Designing a Minibinder Against L-Amino Acid Amidase

The target was L-amino acid amidase, an enzyme that hydrolyzes amino acid amides. The site on it comprised an exposed β-strand with helices and loops on either side. The structures and binding changes described here were all predicted by computation, and none was measured.

Target sequence: MYTISEGYAPFRHYQTWFRICGDINSGLTPLIVAHGGPGCTHDYVDAFRDIALSGRAVIHYDQLGNGRSTHLPQQPADFWEPALFLDELDNLLRHLNIADNYALLGQSWGGMLGAEHAVTQPKGLKALVIANSPASMALWLRGAAELRARLPVEVQQTLLDHEAAGTLHSPEYKAASQVFYQRHVCRLDPCRRKYGALLTLWMPTPRSITR

Starting sequence of the 94-residue binder: GPDWGVGVLLDPDGPAIVIFREGRTVTKEDIAEQVEELYGVEVDDEVERTIERLERLVQRAAESMSDADRFAELLEEISETAFELRELLRERRR

Predicted structure:
């Protein structure tokens, strides 16, 4: 019912993959969807694409180091800081030519990214949805640890073993991480019409009685 | 600076905070309507007090958008209170 297109935005000397569901030129404010992490991709928030059935374009992307975007397994830990991902988001908005008019939805880690983005008060941000996410990194990490402890013991052990070994890109680690994300992070039921309706209608301002 | 409205969506799978440029900040009546619609439970005294706290927090957040540290702190408190409210509602649902 809606068109789908893909592309790559150059970001520094890397590439950020994105997907557009619907018509970015529809006249409705486009919605950017930022996935959670670490180890997530757009796959875990894919259901939000059905907001495009309302006519509003929905853009997913894979954050640097993930999914179909450039992977950088040899970068040190201090390379992967929030400012990098904020710069990537800004770059994507410019690439898509929507930096003056967009909405942002972030889930889990993506919600924290969205909050930090909004605090800079970018002129083009019309709405922010922080979905199923605390507004701070510390609160998210505490919640994630509690949920991780509820996984099957063998899954927990796989995560621990590969983290100790530094083998975070192994197929076994990725499969174990996916169990966590499918159970606790990316299983949102797409009752996505509520989010689309909120973005489409804007909360009305009171009627002016003076002119 | 721009006027921002702050709201909360009490999705049973996890609450969301919603911030709209030139939007209306939700009231306790708006939140209570969601409780009834999404959970089908009556608002008792503990639920009502939690709704009232959530209303005060979203109002303060809407007034604090230009103070980055305070805004972030209020968003964290909203998130905590919304998760607490969701847990209260799930208990009453069964």
């Amino acid at each position: 019912m809606y068109t789908i297109s893909e592309g790559y935005a150059p970001f520094r000397h890397y590439q950020t993959w994105f997907r557009i569901c619907g018509d970015i030129n529809s006249g409705l404010t486009p919605l950017i969807v930022a996935h959670g992490g670490p180890g997530c991709t757009h796959d875990y928030v894919d259901a939000f694409r059905d907001i495009a059935l309302s006519g509003r374009a929905v853009i997913h992307y894979d954050q640097l180091g993930n999914g179909r975007s450039t992977h950088l397994p040899q970068q040190p830990a201090d390379f992967w800081e929030p400012a990098l991902f904020l710069d990537e988001l800004d770059n994507l908005l410019r690439h898509l030519n929507i930096a003056d008019n967009y909405a942002l939805l972030g889930q889990s880690w993506g919600g924290m990214l969205g909050a930090e983005h909004a605090v800079t008060q970018p002129k083009g941000l019309k709405a922010l949805v922080i979905a199923n996410s605390p507004a701070s990194m510390a609160l998210w990490l505490r919640g994630a640890a509690e949920l991780r402890a509820r996984l099957p013991v063998e899954v927990q052990q796989t995560l621990l073993d590969h983290e100790a070994a530094g083998t975070l890109h192994s197929p076994e680690y990725k499969a174990a991480s996916q169990v966590f994300y499918q159970r606790h992070v990316c299983r949102l039921d797409p009752c996505r019409r509520k989010y689309g309706a909120l973005l489409t209608l804007w909360m009305p301002t009171p009627r002016s009685i003076t002119r | 600076g721009p006027d921002w409205g702050v709201g909360v969506l009490l999705d049973p799978d996890g609450p969301a905070i919603v911030i709209f440029r030139e939007g209306r900040t939700v009231t306790k009546e708006d939140i209570a309507e969601q409780v009834e619609e999404l959970y089908g439970v009556e608002v008792d005294d503990e639920v009502e007090r939690t709704i009232e706290r959530l209303e005060r927090l979203v109002q303060r957040a809407a007034e604090s958008m230009s103070d980055a540290d305070r805004f972030a702190e209020l968003l964290e408190e909203i998130s905590e209170t919304a998760f607490e409210l969701r847990e209260l509602l799930r208990e009453r649902r069964r």

The binder's second strand paired with the target's strand, Ala127 to Ile130, and its third helix lay against the neighboring surface. Each trial was made from, and compared with, the best design so far, called the parent sequence.

In trial 1, the Asp13Ser substitution seemed to do nothing for predicted binding. The binder's loop residue Asp13 had only grazed the target's Leu188 and Asp189, and serine made no lasting contact. So peripheral a side chain probably had little to contribute. The parent sequence was kept.

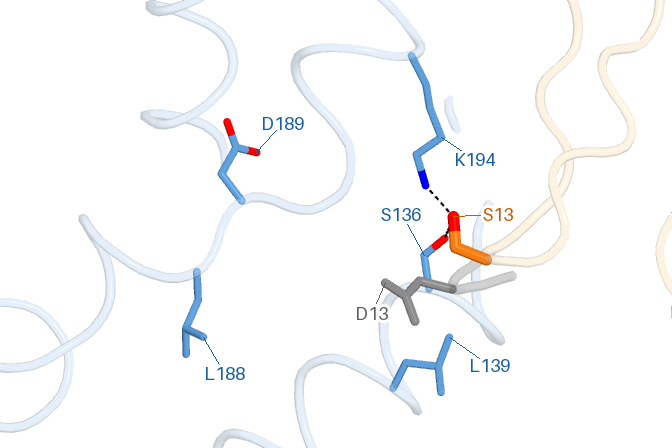
Asp13Ser near the target's Leu188 and Asp189, with the old side chain gray, the new one orange and target residues blue. Here and below, any dashes link polar atoms that lie close in one sampled model; some don't hold up in repeat predictions, and the text doesn't count them.

Trial 2 tested Arg21Pro, and of the two designs the parent sequence was the better predicted binder. Arg21, on the binder's second strand, had donated hydrogen bonds to the target's backbone at Pro122, Lys123 and Leu125, and had paired backbone to backbone with Lys126. Proline merely rested against Leu125 and Lys126. It lacks both an amide hydrogen and a polar side chain, and the lost bonds probably outweighed any relief from removing a positive charge near Lys126.

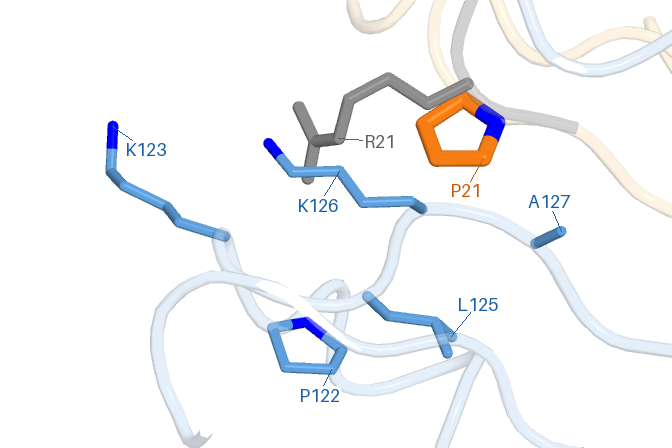
Arg21Pro beside the target's Pro122, Lys123, Leu125 and Lys126.

Trial 3 introduced Asp11Asn, and the outcome was a decline in predicted binding. The binder's loop aspartate had lightly brushed the target's Cys191 and Lys194, whereas asparagine packed against Cys191 and Tyr195. Closer contact did not account for a decline, although losing a negative charge near the lysine may have mattered. The substitution was discarded.

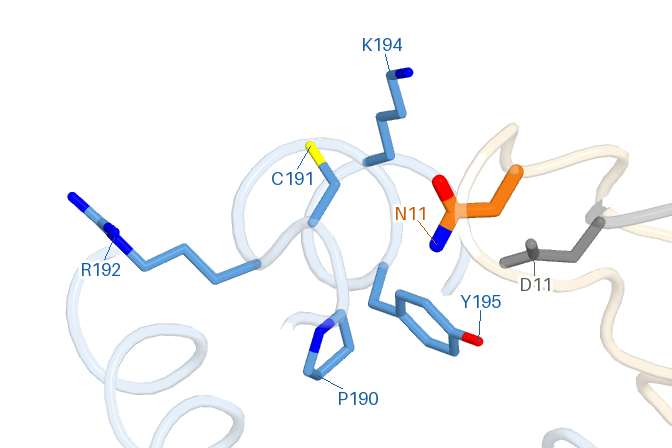
Asp11Asn near the target's Cys191, Lys194 and Tyr195.

In trial 4, Asp3Arg, Phe20Arg and Ala68Arg together appeared to leave the modelled binder better at binding the target. Loop position 3 made no stable contact before or after. On the second strand, Phe20 had lain against the target's Ala127, Trp202 and Met203, and arginine retained only Trp202. On the third helix, Arg68 preserved alanine's contact with the target's Val119 and reached far enough to form a salt bridge with Glu116. That charge pair was a plausible source of the gain, but no substitution was isolated. All three entered the parent sequence.

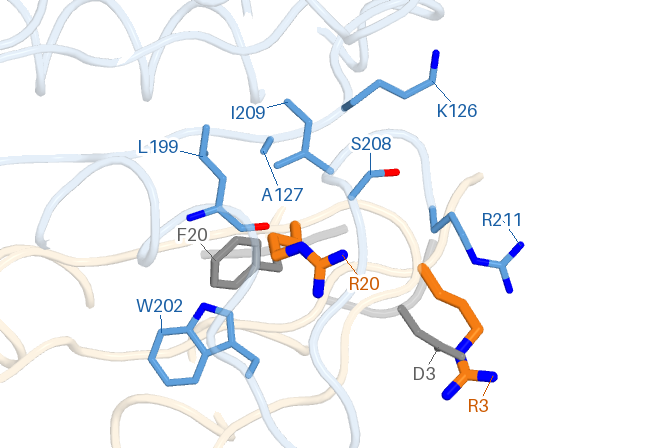
Phe20Arg and Asp3Arg, with target residues including Ala127, Leu199 and Trp202.

In trial 5, the binder with Glu76Leu was a stronger predicted hit than the parent sequence. The glutamate, on the third helix, had touched the target's Ala135. Leucine settled against Pro134, Met137, Ala138 and Leu141, and the binder shifted so that its Ser79 met the target's Pro134 and its Phe83 met Ser133 and Pro134. This nonpolar patch presumably suited a hydrocarbon side chain better than a carboxylate, which is costly to remove from water. Leu76 was carried forward.

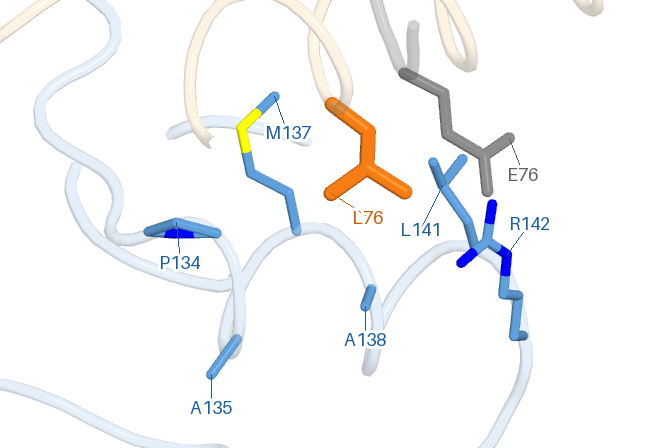
Glu76Leu against the target's Pro134, Met137, Ala138 and Leu141.

The Ala16Phe substitution of trial 6 seemed to make little difference to predicted binding. Ala16, on the second strand, had contacted the target's Ala131 and Tyr195. The phenyl ring kept these neighbors and also reached Phe48, Val129 and Leu198. There was evidently room for it, but the contacts did not reveal why the extra packing brought no benefit. Alanine was retained.

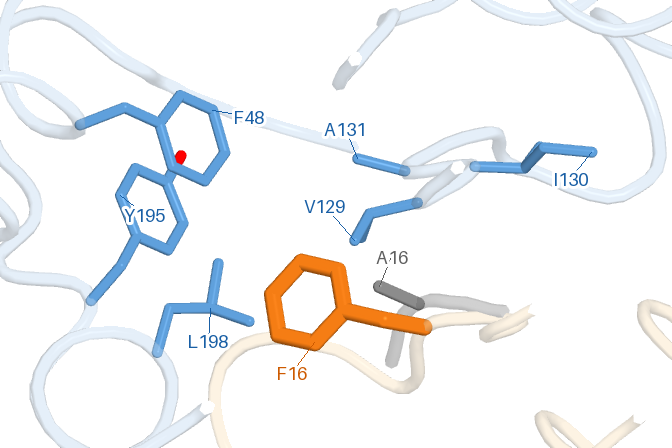
Ala16Phe among the target's Phe48, Val129, Ala131, Tyr195 and Leu198.

Trial 7 compared Trp4Gln with the parent sequence, and the better predicted binder was the parent. Trp4, on the binder's first strand, had rested on the target's Leu125, while glutamine found no steady partner. The broad indole ring probably covered the leucine in a way that a smaller, polar side chain could not. A new contact between the binder's Ala72 and the target's Trp140 did not compensate.

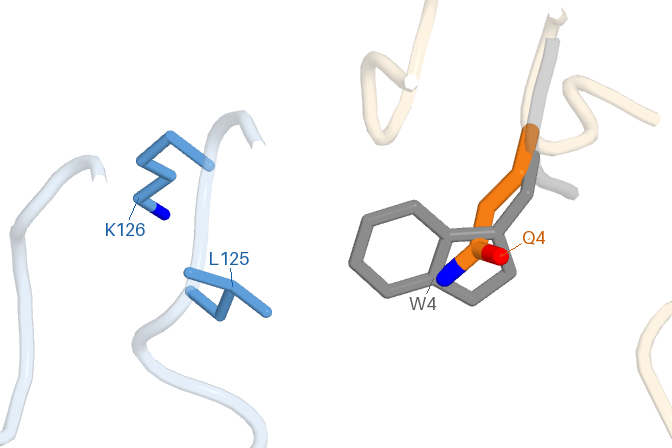
Trp4Gln beside the target's Leu125 and Lys126.

Trial 8 made the substitutions Arg68Asn, Ala72Glu and Glu80Tyr in the third helix, and predicted binding declined. Asn68 touched the target's Val119 but formed no salt bridge with Glu116. Position 72 gave up packing on the target's Leu141 and placed a negative charge near Glu116, and Tyr80 lost the contact that glutamate had made with Pro134. The binder also shifted. Exchanging attraction for repulsion at Glu116 was a likely cause, although the effects could not be separated. None was kept.

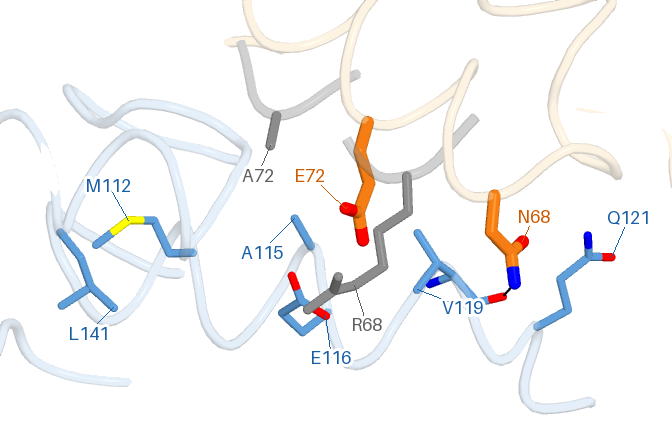
Ala72Glu and Arg68Asn near the target's Glu116, Val119 and Leu141.

In trial 9, Ser66Gly appeared to leave the modelled binder worse at binding the target. Ser66, in a binder loop, had no persistent contact, and glycine only skimmed the target's Gln121. The binder moved, gaining a salt bridge from its Asp11 to the target's Lys194, among other contacts, while its Arg21 stopped packing on Lys123. These changes offered no clear explanation, though glycine may have loosened the loop. Serine stayed.

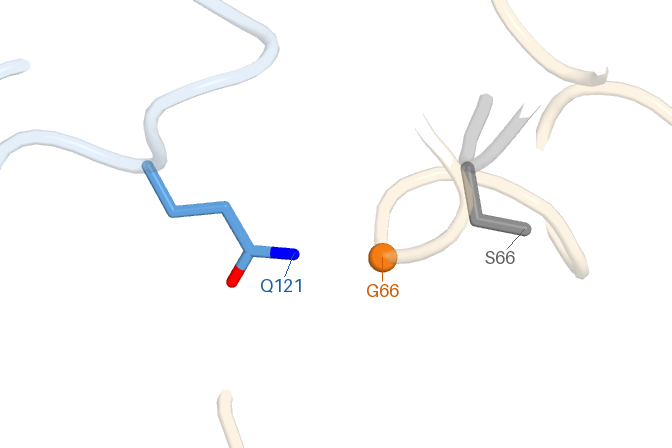
Ser66Gly near the target's Gln121.

In trial 10, the binder with Asp11Glu, Gly14Met and Ser66Gly was a predicted hit comparable to the parent sequence. All three lay in loops. Glu11 lost the aspartate's packing on the target's Tyr195 and Leu198. Met14 exchanged glycine's backbone hydrogen bond to Tyr195 for nonpolar contact with Phe48 and Ala131, and Gly66 stayed clear of the target as the binder shifted. Since Ser66Gly alone had been unfavorable, the other substitutions may have offset it, perhaps through the methionine. The parent sequence was unchanged.

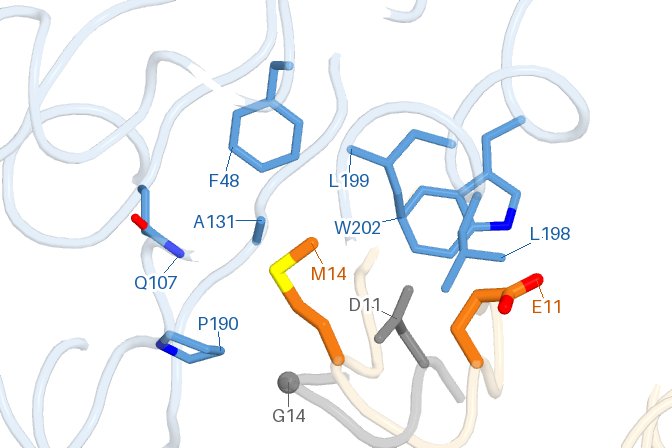
Gly14Met and Asp11Glu, with target residues including Phe48, Ala131 and Leu198.

The combination of Arg20Pro, Arg21Pro and Arg68Ala in trial 11 seemed to hurt predicted binding severely. The variant could not be placed reliably on the target, so its contacts were unknown. The replaced arginines had supplied packing on the target's Trp202, hydrogen bonds around Pro122 to Lys126, and the salt bridge to Glu116. Consecutive prolines probably distorted the pairing strand, consistent with trial 2, but their share of the loss was uncertain. The variant was dropped.

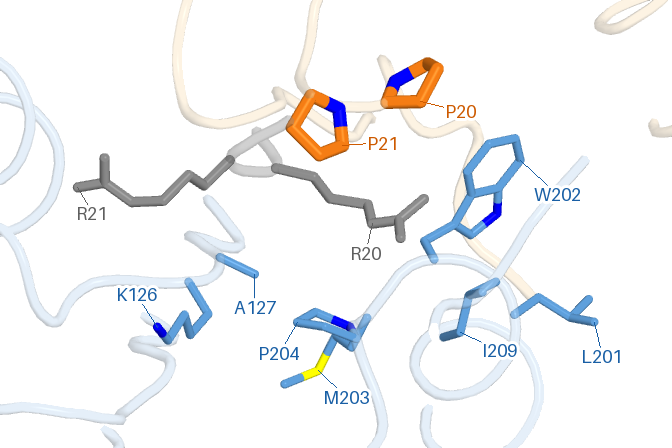
Arg20Pro and Arg21Pro, laid onto the parent's pose, near the target's Lys126, Ala127 and Trp202.

Trial 12 combined Trp4Tyr, Asp11Ser and Arg20Phe, and the parent sequence was by far the better predicted binder. Tyr4 lost the target's Leu125 and hardly reached Gln121. Ser11 left Tyr195 and Leu198 for glancing contact with Asp189 and Cys191. Phe20 packed more widely than arginine, on Ala127, Leu198, Leu199, Trp202 and Met203, but the binder shifted, and its Leu75 and Leu76 lost the target's Ile130 and Ala138, respectively. The losses at positions 4 and 11 echoed earlier trials, though no substitution could be blamed individually.

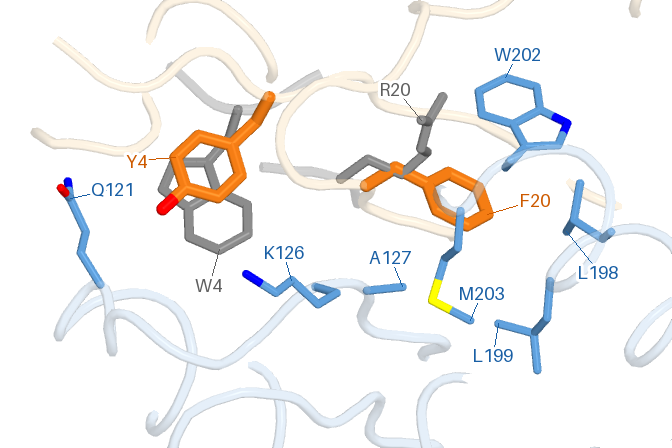
Arg20Phe and Trp4Tyr, with target residues including Gln121, Ala127, Trp202 and Met203.

Trial 13 introduced Asp13Trp, Leu38Tyr and Met65Val, and the result was weaker predicted binding. Trp13 reached from its loop to the target's Arg187 and Asp189, where aspartate had only brushed Leu188. Tyr38, on the first helix, lost leucine's contact with the target's Leu198, and the shorter Val65 only grazed Ala118, on which the loop methionine had packed. The binder shifted as well. Together, the lost nonpolar contacts may have outweighed the tryptophan's new ones, and the set was rejected.

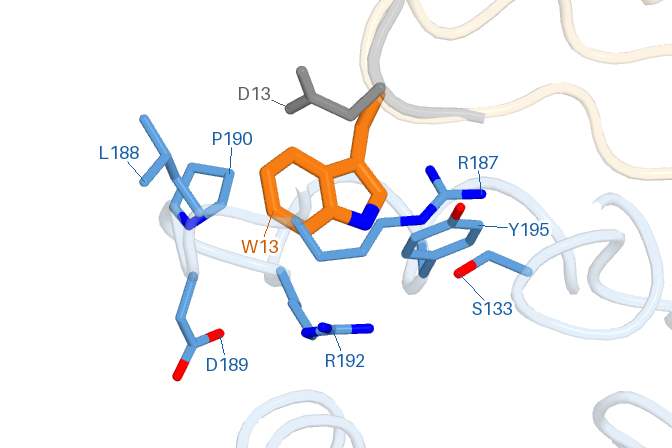
Asp13Trp, with the old binder laid onto the new pose, near the target's Arg187, Leu188 and Asp189.

In trial 14, Arg68Ile, Phe71Met and Phe83Lys appeared to leave the modelled binder much worse at binding the target. Ile68 packed on the target's Ala115, Glu116 and Val119 but could not form a salt bridge. Met71 lost the aromatic ring's contact with Val119, Lys83 lost Ser133 and Pro134, and the binder moved. Removing supports from both ends of this stretch of the third helix probably unseated it. The parent sequence stood.

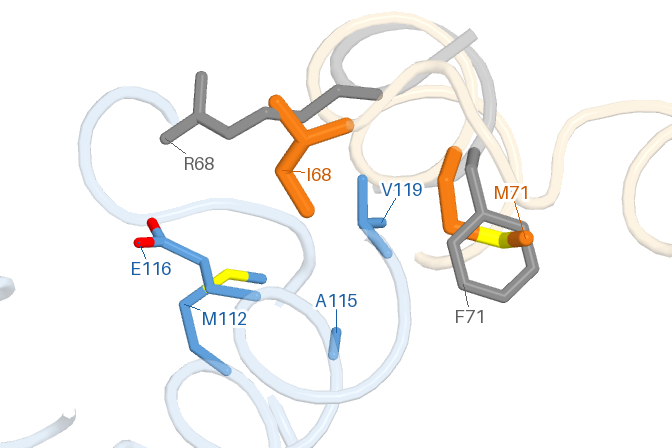
Arg68Ile and Phe71Met near the target's Ala115, Glu116 and Val119.

In trial 15, the binder with Arg20Trp was a weaker predicted hit than the parent sequence. Like arginine, tryptophan packed on the target's Trp202, and it added contact with Ala127 and a hydrogen bond to the Trp202 backbone. However, the binder shifted, and its Leu75, Leu76 and Ser79 lost the target's Ile130, Ala138 and Pro134, respectively, although the leucines found other neighbors. As with Phe20 in trial 12, an aromatic ring here may have gained local contact at the third helix's expense. Arginine was retained.

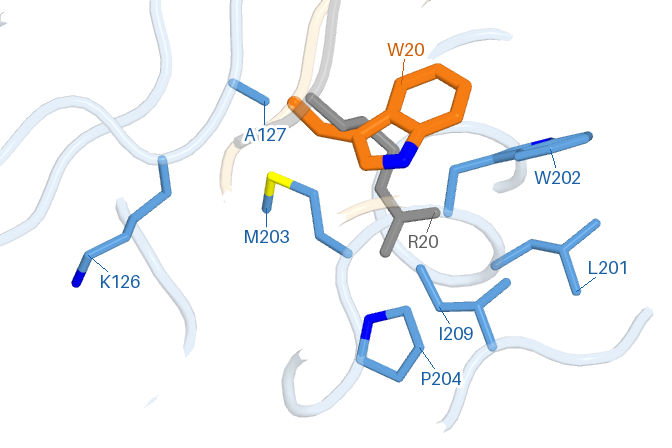
Arg20Trp beside the target's Ala127, Trp202 and Met203.

The best design overall was that of trial 5, carrying Asp3Arg, Phe20Arg, Ala68Arg and Glu76Leu. Its interface was modelled with confidence, and it was predicted to bind far better than the starting design.

Final sequence: GPRWGVGVLLDPDGPAIVIRREGRTVTKEDIAEQVEELYGVEVDDEVERTIERLERLVQRAAESMSDRDRFAELLLEISETAFELRELLRERRR

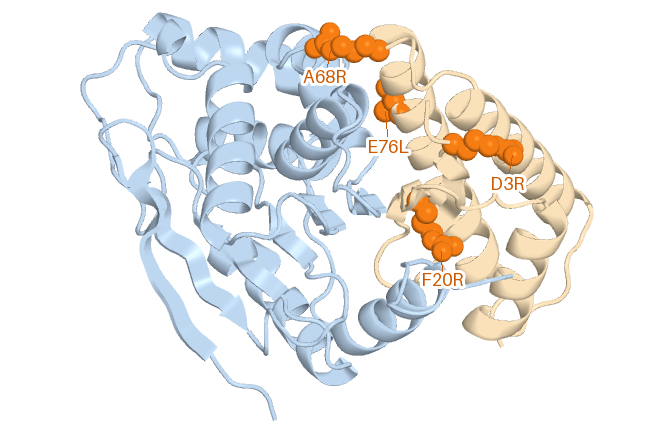
The final complex, with the target pale blue, the binder pale orange and the substituted side chains as orange spheres.

For this target, the predictions favored a binder strand paired through Ile17, Ile19 and Arg21 with the target's Ile130, Leu128 and Lys126, with Arg21 also bonding to the adjacent target loop. Single substitutions supported a nonpolar residue at binder position 76 against the target's Pro134, Met137, Ala138 and Leu141, tryptophan at 4 against Leu125, aspartate over asparagine at 11, and arginine over tryptophan at 20. Grouped substitutions suggested, less firmly, a long positive side chain at 68 facing the target's Glu116, aromatic rings at 71 and 83, and aliphatic packing at 38 and 65. Binder positions 13 and 16 tolerated change without gain. The predictions disfavored proline in the pairing strand, glycine alone at 66, probably negative charge near the target's Glu116, and added bulk that drew the third helix off its nonpolar patch.